An aspartate lies in a helix near the end of the target chain, directly after another aspartate, and the pair puts a concentrated negative charge on the surface. The target is a DUF1444 family protein from Paenibacillus, possibly just one domain of it, and the binder is a helical miniprotein of 63 residues.

Target sequence: MKPRHDTEKLALERAAIREFIRLFNSRHSVKLRLLYQHDRPDAVLQTSRGDKLGVEITHLFYDAAEAKALLGRPDGSLSGPVTLAHLIAQLNELIKRKESKKMAYDPAYPISLLIRNASPTFRLSEIWAARDHIRKPNDSFIDTWFLTRDGTPDWKLMNLDDLHTAGG

Starting binder: MEEERRRKRRLFRKYVRKIRRFRRRYGPSKMSLRDYILARALVKYFRRLGDEEIVRILLALMQ

Computed backbone of the complex, before any changes:
Amino acid sequence: MKPRHDTEKLALERAAIREFIRLFNSRHSVKLRLLYQHDRPDAVLQTSRGDKLGVEITHLFYDAAEAKALLGRPDGSLSGPVTLAHLIAQLNELIKRKESKKMAYDPAYPISLLIRNASPTFRLSEIWAARDHIRKPNDSFIDTWFLTRDGTPDWKLMNLDDLHTAGG
Amino acid sequence: MEEERRRKRRLFRKYVRKIRRFRRRYGPSKMSLRDYILARALVKYFRRLGDEEIVRILLALMQ
């Protein structure tokens, strides 16, 4: 029997993938639906024509202290003030790690990466302004998506592959 | 490689013709997942080469 932690992880992944699907479908003529959740990739999506797209889902935290604070437990002292540069460094390390893990297996269908921003500190416009410091995704994933709230309950979706060519 | 670049340019031209043909027949919002994936792969390839005109055309076609 799986631990309760794995059940909550699956629920968080399902919530993230549902937001992704809604936002993706609203801006693309390709329409996706959730087929099932799995361990590798985290979700498998399908078109009406039967084509499959895998999605690896991961969460971006500022640091371990932020994760513990979200659980309601006081933390030890932080090393310094919260900075955008540190969040970007964490994003870049996350992208690099997922690209490395992707290279280690050969799925039967294409895979995209979905990064859910769990850190509410910085607005999407601030992250966008620092785009020259964001790691350019390699060819491991079809798309590298960034899913975040941006000052409201509504979610926004940004393609990290298109940071220098996004229309204005 | 020059041969790989020529092959990718041929794929780009075939893709543009395919999409333009479908748009004339079915409207501008039609794209399959396979077409989407091909377009994304070509964008990444030509972006690495610095062919920003080709990248711009591909991104516009994916609208």

Every structure and every change in binding described here comes from computation, not experiment. Each design adds mutations to the best binder so far, called the template, and is compared with it. Mutations come in pairs, so their separate effects usually have to be inferred.

We begin with L33Q/R40E, both in the binder's second helix. Leu33 rests on the target's Thr47 and Asp51, while Arg40 lies against Ile142 and forms salt bridges with Asp143 and Asp162. Predicted affinity falls sharply, and the binder has no dependable placement. A glutamate between two aspartates is probably repelled, and glutamine may be a poor substitute for leucine's nonpolar surface.

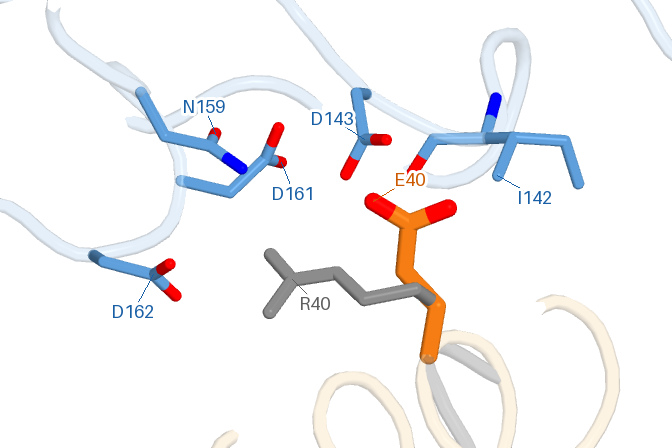
R40E laid onto the template's pose near the target's Asp143 and Asp162, with the old side chain gray, the new one orange and target residues blue. These views use one predicted model apiece and draw its polar contacts as dashes; only those that persist from model to model count as bonds in the text.

K44E/E52M moves one turn along that helix and into the third. Lys44 hydrogen-bonds to the target backbone at Phe141 and Ile142 and pairs with Asp161, whereas Glu52 only grazes the target's Thr165. Again predicted affinity falls steeply, leaving no reliable complex. The charge reversal is the likelier cause, since glutamate cannot donate hydrogen bonds to backbone carbonyls and would repel Asp161.

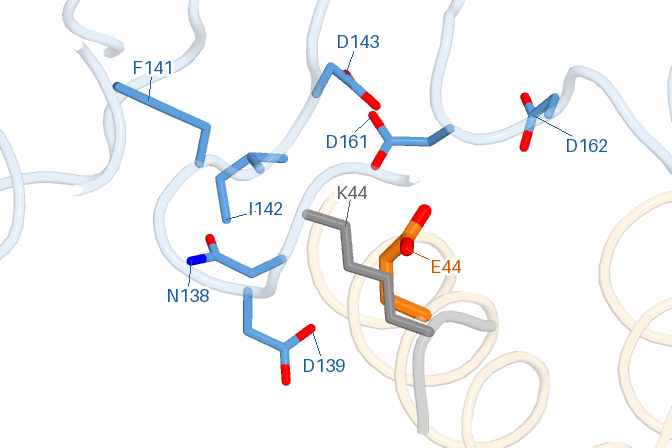
K44E laid onto the template's pose near the target's Phe141, Ile142 and Asp161.

R40Y/K44N puts neutral polar residues in place of the two that bridge to the target's Asp143, Asp161 and Asp162. There is a large fall in predicted affinity, and the binding mode becomes uncertain. Both newcomers can form hydrogen bonds, which suggests that this patch needs positive charge and reach as well.

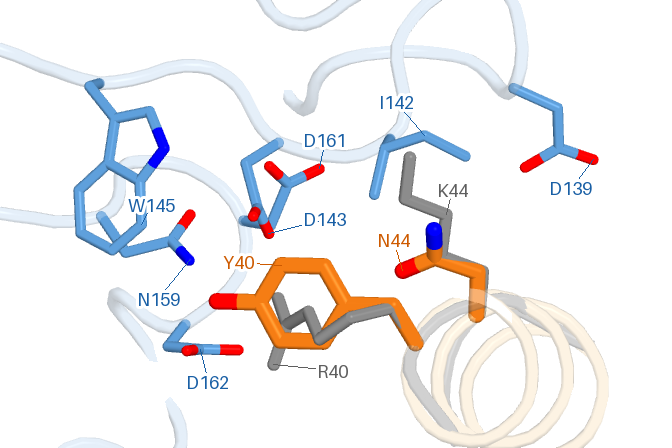
R40Y/K44N laid onto the template's pose near the target's Asp143, Asp161 and Asp162.

In R34K/R48F, the binder's Arg34 has no lasting target contact, and Arg48 forms a salt bridge with Asp139 in a target loop. Predicted affinity falls, though less steeply, and the placement is again doubtful. Lysine keeps the charge at 34, so the lost bridge at 48 is the more plausible explanation.

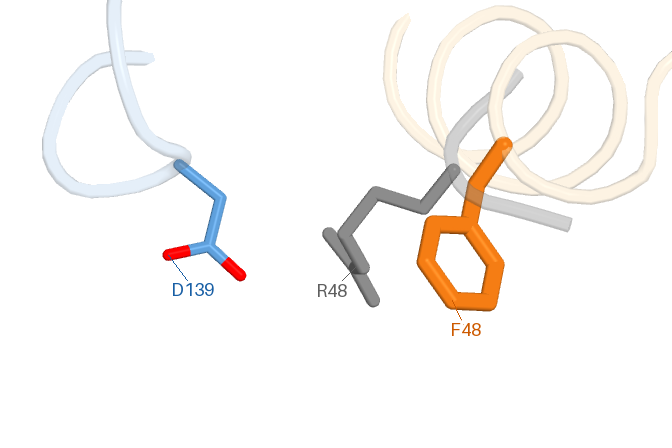
R48F beside the target's Asp139.

S29T/K44G alters the binder's Ser29, a loop residue whose backbone hydrogen-bonds to the target's own Ser29, and revisits Lys44, the partner of Asp161. Predicted affinity falls a long way, with no trustworthy pose. Threonine could keep a backbone bond, but glycine removes all of the lysine's side-chain contacts and tends to loosen a helix.

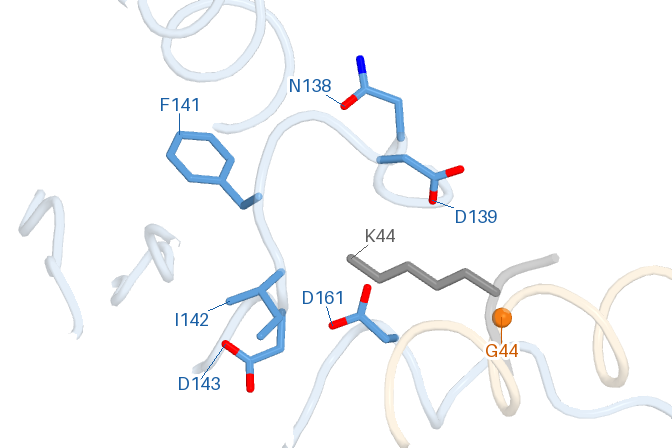
K44G near the target's Phe141, Ile142 and Asp161.

Y15W/Q63E changes Tyr15 in the binder's first helix and Gln63 at its C-terminus, neither in steady contact with the target. Predicted affinity rises, and this design becomes the template. Trp15 stays off the interface, but the backbones of Glu63 and Met62 now hydrogen-bond to the target's Ser29. The binder's Met31 also meets that serine and Tyr36 reaches Ile142, while Leu33 loses Thr47. A better seated tail may explain the gain, though either mutation could be responsible.

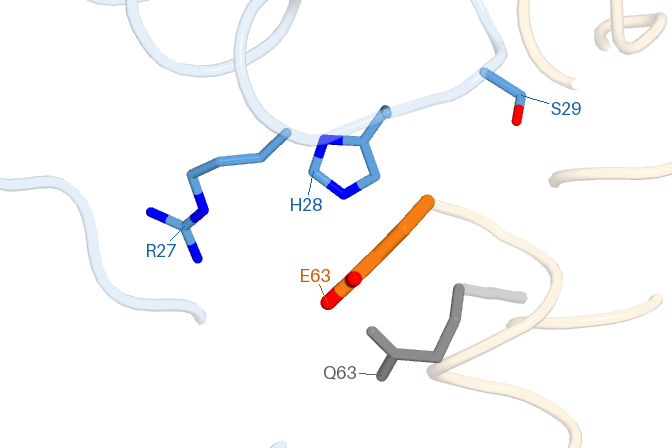
Q63E beside the target's Arg27, His28 and Ser29.

L33F/R40N replaces Leu33, now resting on the target's Asp51, and Arg40, still bridging Asp143 and Asp162. Predicted affinity falls far below the template's, and no clear pose emerges. Asparagine is too short and lacks the charge to replace those bridges, and the phenyl ring may add to the loss.

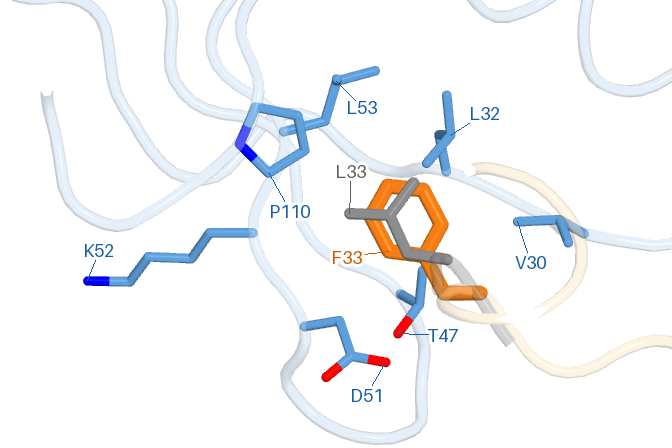
L33F among the target's Val30, Thr47, Asp51, Leu53 and Pro110.

Next comes P28K/I37V. The binder's Pro28 makes a backbone hydrogen bond to the target's Ser29, and Ile37 sits on the nonpolar Pro110 and Ile142. The result is a rise in predicted affinity, and both mutations enter the template. Lys28 has no steady contact, while Val37 keeps both partners and Leu33 gains the target's Val30, Thr47 and Lys52. Some contacts go, including Arg40's bridge to Asp143. The smaller valine or a more flexible loop may let the helix settle differently.

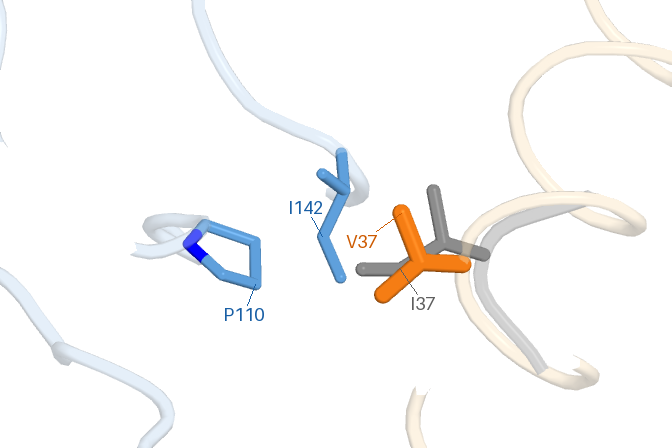
I37V against the target's Pro110 and Ile142.

A39G/M62L involves the binder's Ala39, which does not engage the target, and Met62, which brushes the target's Arg27 and His28. Predicted affinity falls. Gly39 makes no contact and Leu62 still skims His28, so the interface offers little explanation. Glycine may destabilize the middle of the second helix.

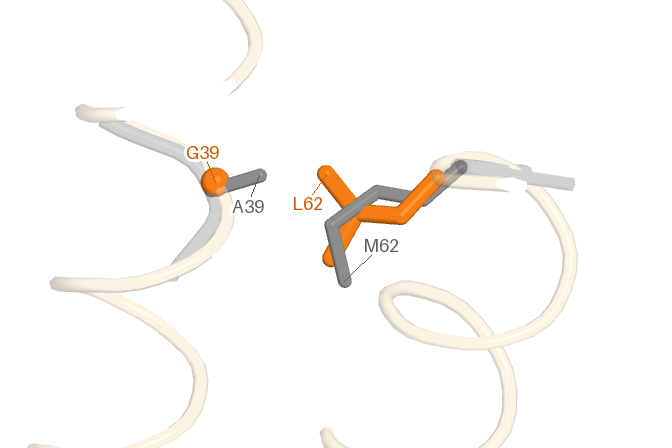
A39G/M62L, with no target residue close enough to draw.

F12Y/M62L pairs the same change at the lightly touching Met62 with one at Phe12, away from the interface in the first helix. Predicted affinity holds about level, and the template stays. Tyr12 has no target partner, and Leu62 only skims His28. Leucine thus seems tolerated, which points to the glycine in the previous design.

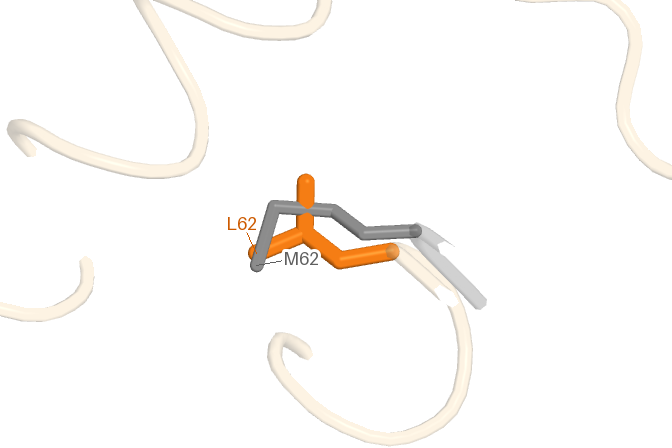
M62L, with no target residue near enough to show.

K30Y/R40N takes the binder's Lys30, a loop residue just touching the target's Ser29, together with Arg40, whose remaining bridge is to Asp162. A steep fall in predicted affinity follows, with no settled pose. R40N has now fared badly with different companions, suggesting that the arginine matters even without its link to Asp143.

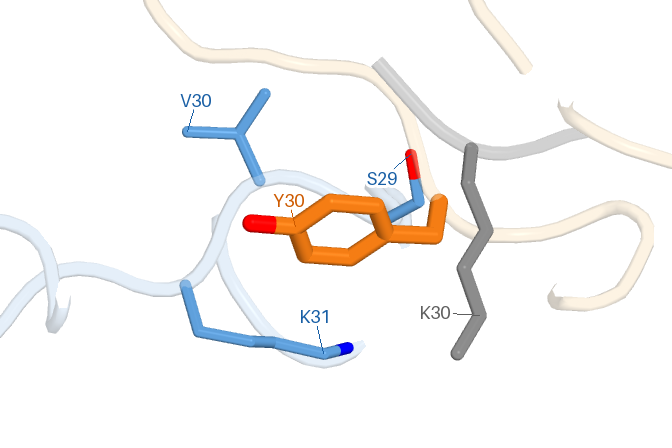
K30Y laid onto the template's pose near the target's Ser29, Val30 and Lys31.

Y36W/R40F changes neighbors on one face of the second helix. Tyr36 nestles among the target's Phe24, His28, Val30 and Ile142 and hydrogen-bonds to Asp143, while Arg40 pairs with Asp162. Predicted affinity falls heavily, and the complex is poorly defined. Losing arginine could suffice, but tryptophan also lacks tyrosine's hydroxyl and may crowd its pocket.

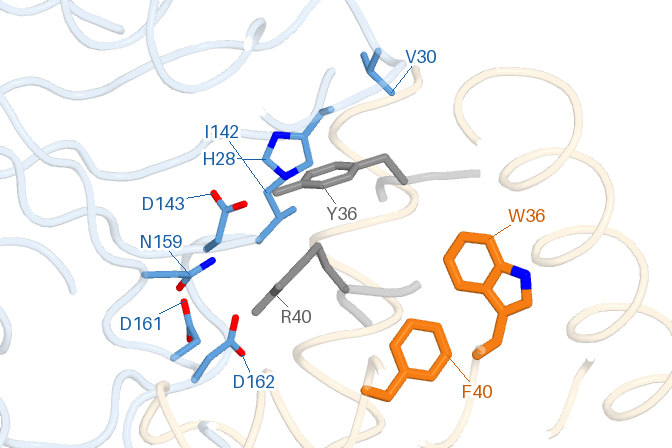
Y36W/R40F laid onto the template's pose near the target's His28, Val30, Asp143 and Asp162.

R40S/R56Q swaps out the arginine paired with the target's Asp162 and a third-helix arginine that grazes Thr165. Here predicted affinity falls sharply, without a reliable placement. Acidic, aromatic and small polar residues at 40 have all accompanied large losses, and the missing positive charge is the simplest shared explanation.

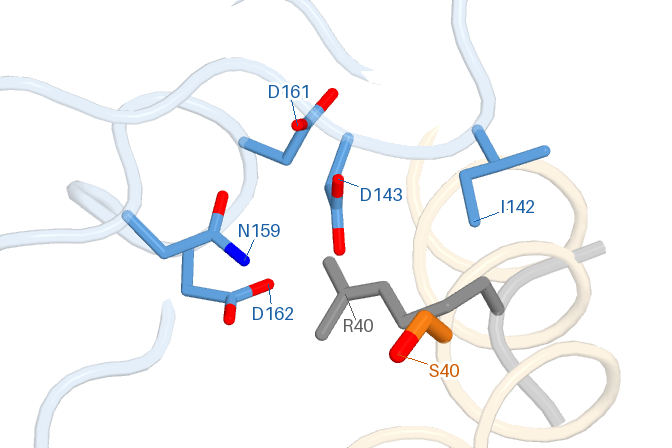
R40S laid onto the template's pose near the target's Asp143 and Asp162.

In V43A/E52I, the binder's Val43 makes only glancing contact with the target's Asp162, and Glu52 currently has no steady partner. Predicted affinity rises, making this the new template. Ala43 is clear of the target, while Ile52 rests on Thr165, as does Arg47. Arg40 regains its bridge to Asp143, although Leu33 loses Val30. Isoleucine suits threonine's methyl group and removes a negative charge near an acidic surface, and alanine may give the arginines more room.

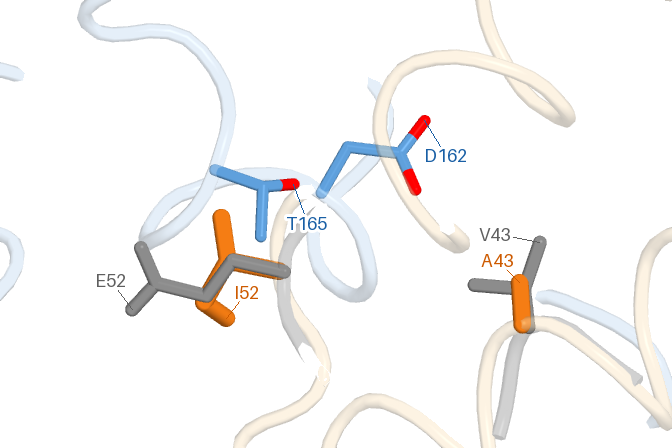
V43A/E52I near the target's Asp162 and Thr165.

V37W/L59E acts on Val37, seated on the target's Pro110 and Ile142, and on Leu59, which lies against Asp162 from the third helix. Predicted affinity falls greatly, and the pose is uncertain. Tryptophan probably overfills a spot that accepts valine or isoleucine, and glutamate would bring like charges together.

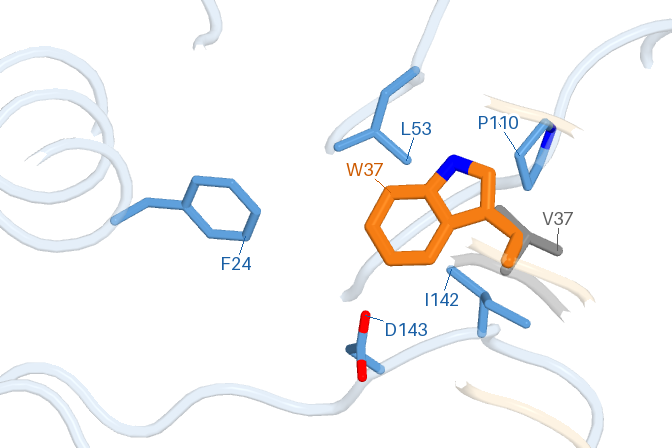
V37W near the target's Phe24, Leu53, Pro110 and Ile142.

L33F/R56A replaces Leu33, now in contact with the target's Thr47, Asp51, Lys52 and Leu53, and Arg56, which brushes Thr165 and Gly168. The fall in predicted affinity is large, and no convincing complex forms. The ring may fit poorly, or Arg56 may contribute more through its charge than its light contacts suggest.

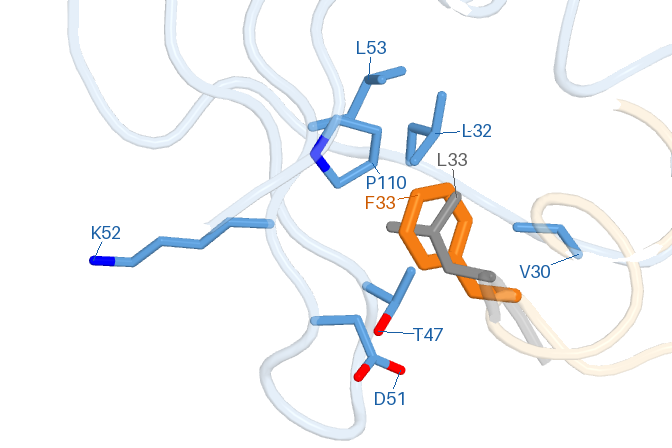
L33F near the target's Thr47, Asp51, Lys52 and Leu53.

F12Y/F22Q changes two first-helix phenylalanines, neither with a steady target contact. Predicted affinity is essentially unchanged, and the template is kept. The new residues also stay off the interface, which probably explains the lack of effect.

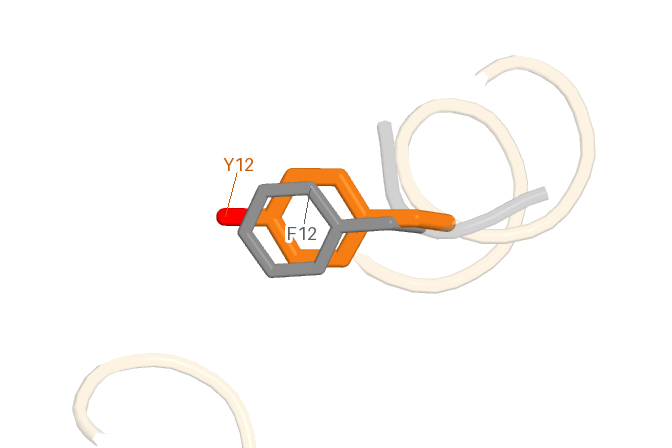
F12Y, with no target residue within drawing distance.

V37A/R47L alters the valine on the target's Pro110 and Ile142, along with Arg47, which hydrogen-bonds to the backbone of Asp161, bridges to Asp162 and leans on Thr165. Predicted affinity falls drastically, with no dependable pose. Leucine cannot make those polar contacts, and alanine may leave a gap at 37.

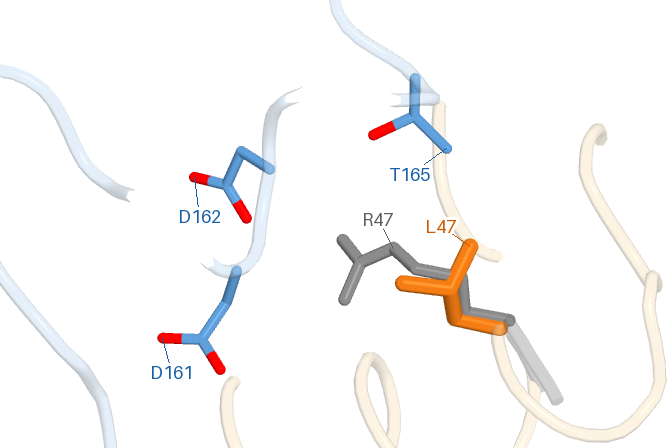
R47L laid onto the template's pose near the target's Asp161, Asp162 and Thr165.

L33F/I52E revisits Leu33, on the target's Thr47, Asp51, Lys52 and Leu53, and returns Ile52, on Thr165, to glutamate. Predicted affinity falls, but this time the pose is defined. Phe33 keeps leucine's partners and adds Val30 and Pro110. Glu52 and Arg47 lose their packing on Thr165, and the binder's Met31 and Tyr36 each lose a contact, though Lys44 and Leu59 each gain one. Phenylalanine can evidently be accommodated, hinting that R40N and R56A contributed to the earlier, larger losses. The present fall fits a benefit from Ile52, without isolating it.

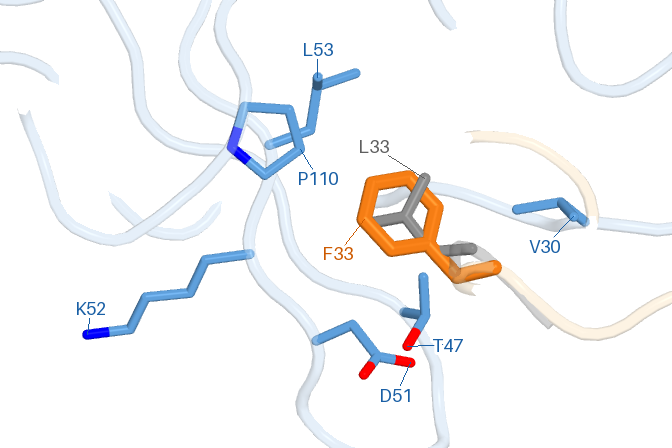
L33F against the target's Val30, Thr47, Asp51, Lys52, Leu53 and Pro110.

The best design overall is the template produced by V43A/E52I, which carries Y15W/P28K/I37V/V43A/E52I/Q63E. Its predicted affinity is far above that of the starting binder, and its interface is modelled with confidence.

Final binder: MEEERRRKRRLFRKWVRKIRRFRRRYGKSKMSLRDYVLARALAKYFRRLGDIEIVRILLALME

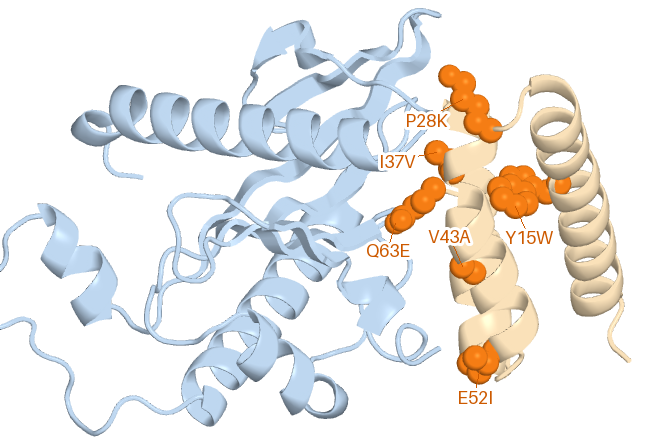
The final complex, with the target pale blue, the binder pale orange and the side chains that differ from the start as orange spheres.

The predictions favor, above all, long, positively charged side chains along the binder's second helix. Arg40 meets the target's Asp143 and Asp162, Lys44 meets Asp161 and the backbone at Asn138 and Phe141, Arg47 meets Asp162 and the Asp161 backbone, and Arg48 meets Asp139. Every design that replaces one of these has lower predicted affinity, with the evidence strongest at 40 and 44.

Beside this charged row, the predictions favor moderately sized packing residues: leucine at 33 on the target's Thr47, Asp51, Lys52 and Leu53, tyrosine at 36 against Phe24 and His28 with a hydrogen bond to Asp143, and valine at 37 on Pro110 and Ile142. In the third helix, the nonpolar Ile52 and Val55 cover the target's Thr165 and Leu59 lies on Asp162, while the binder's Met31 and Glu63 meet the stretch from Arg27 to Val30. They disfavor acidic residues facing the aspartates, glycine within the second helix and, less certainly, larger rings at 33, 36 and 37, a much smaller residue at 37 or the loss of Arg56.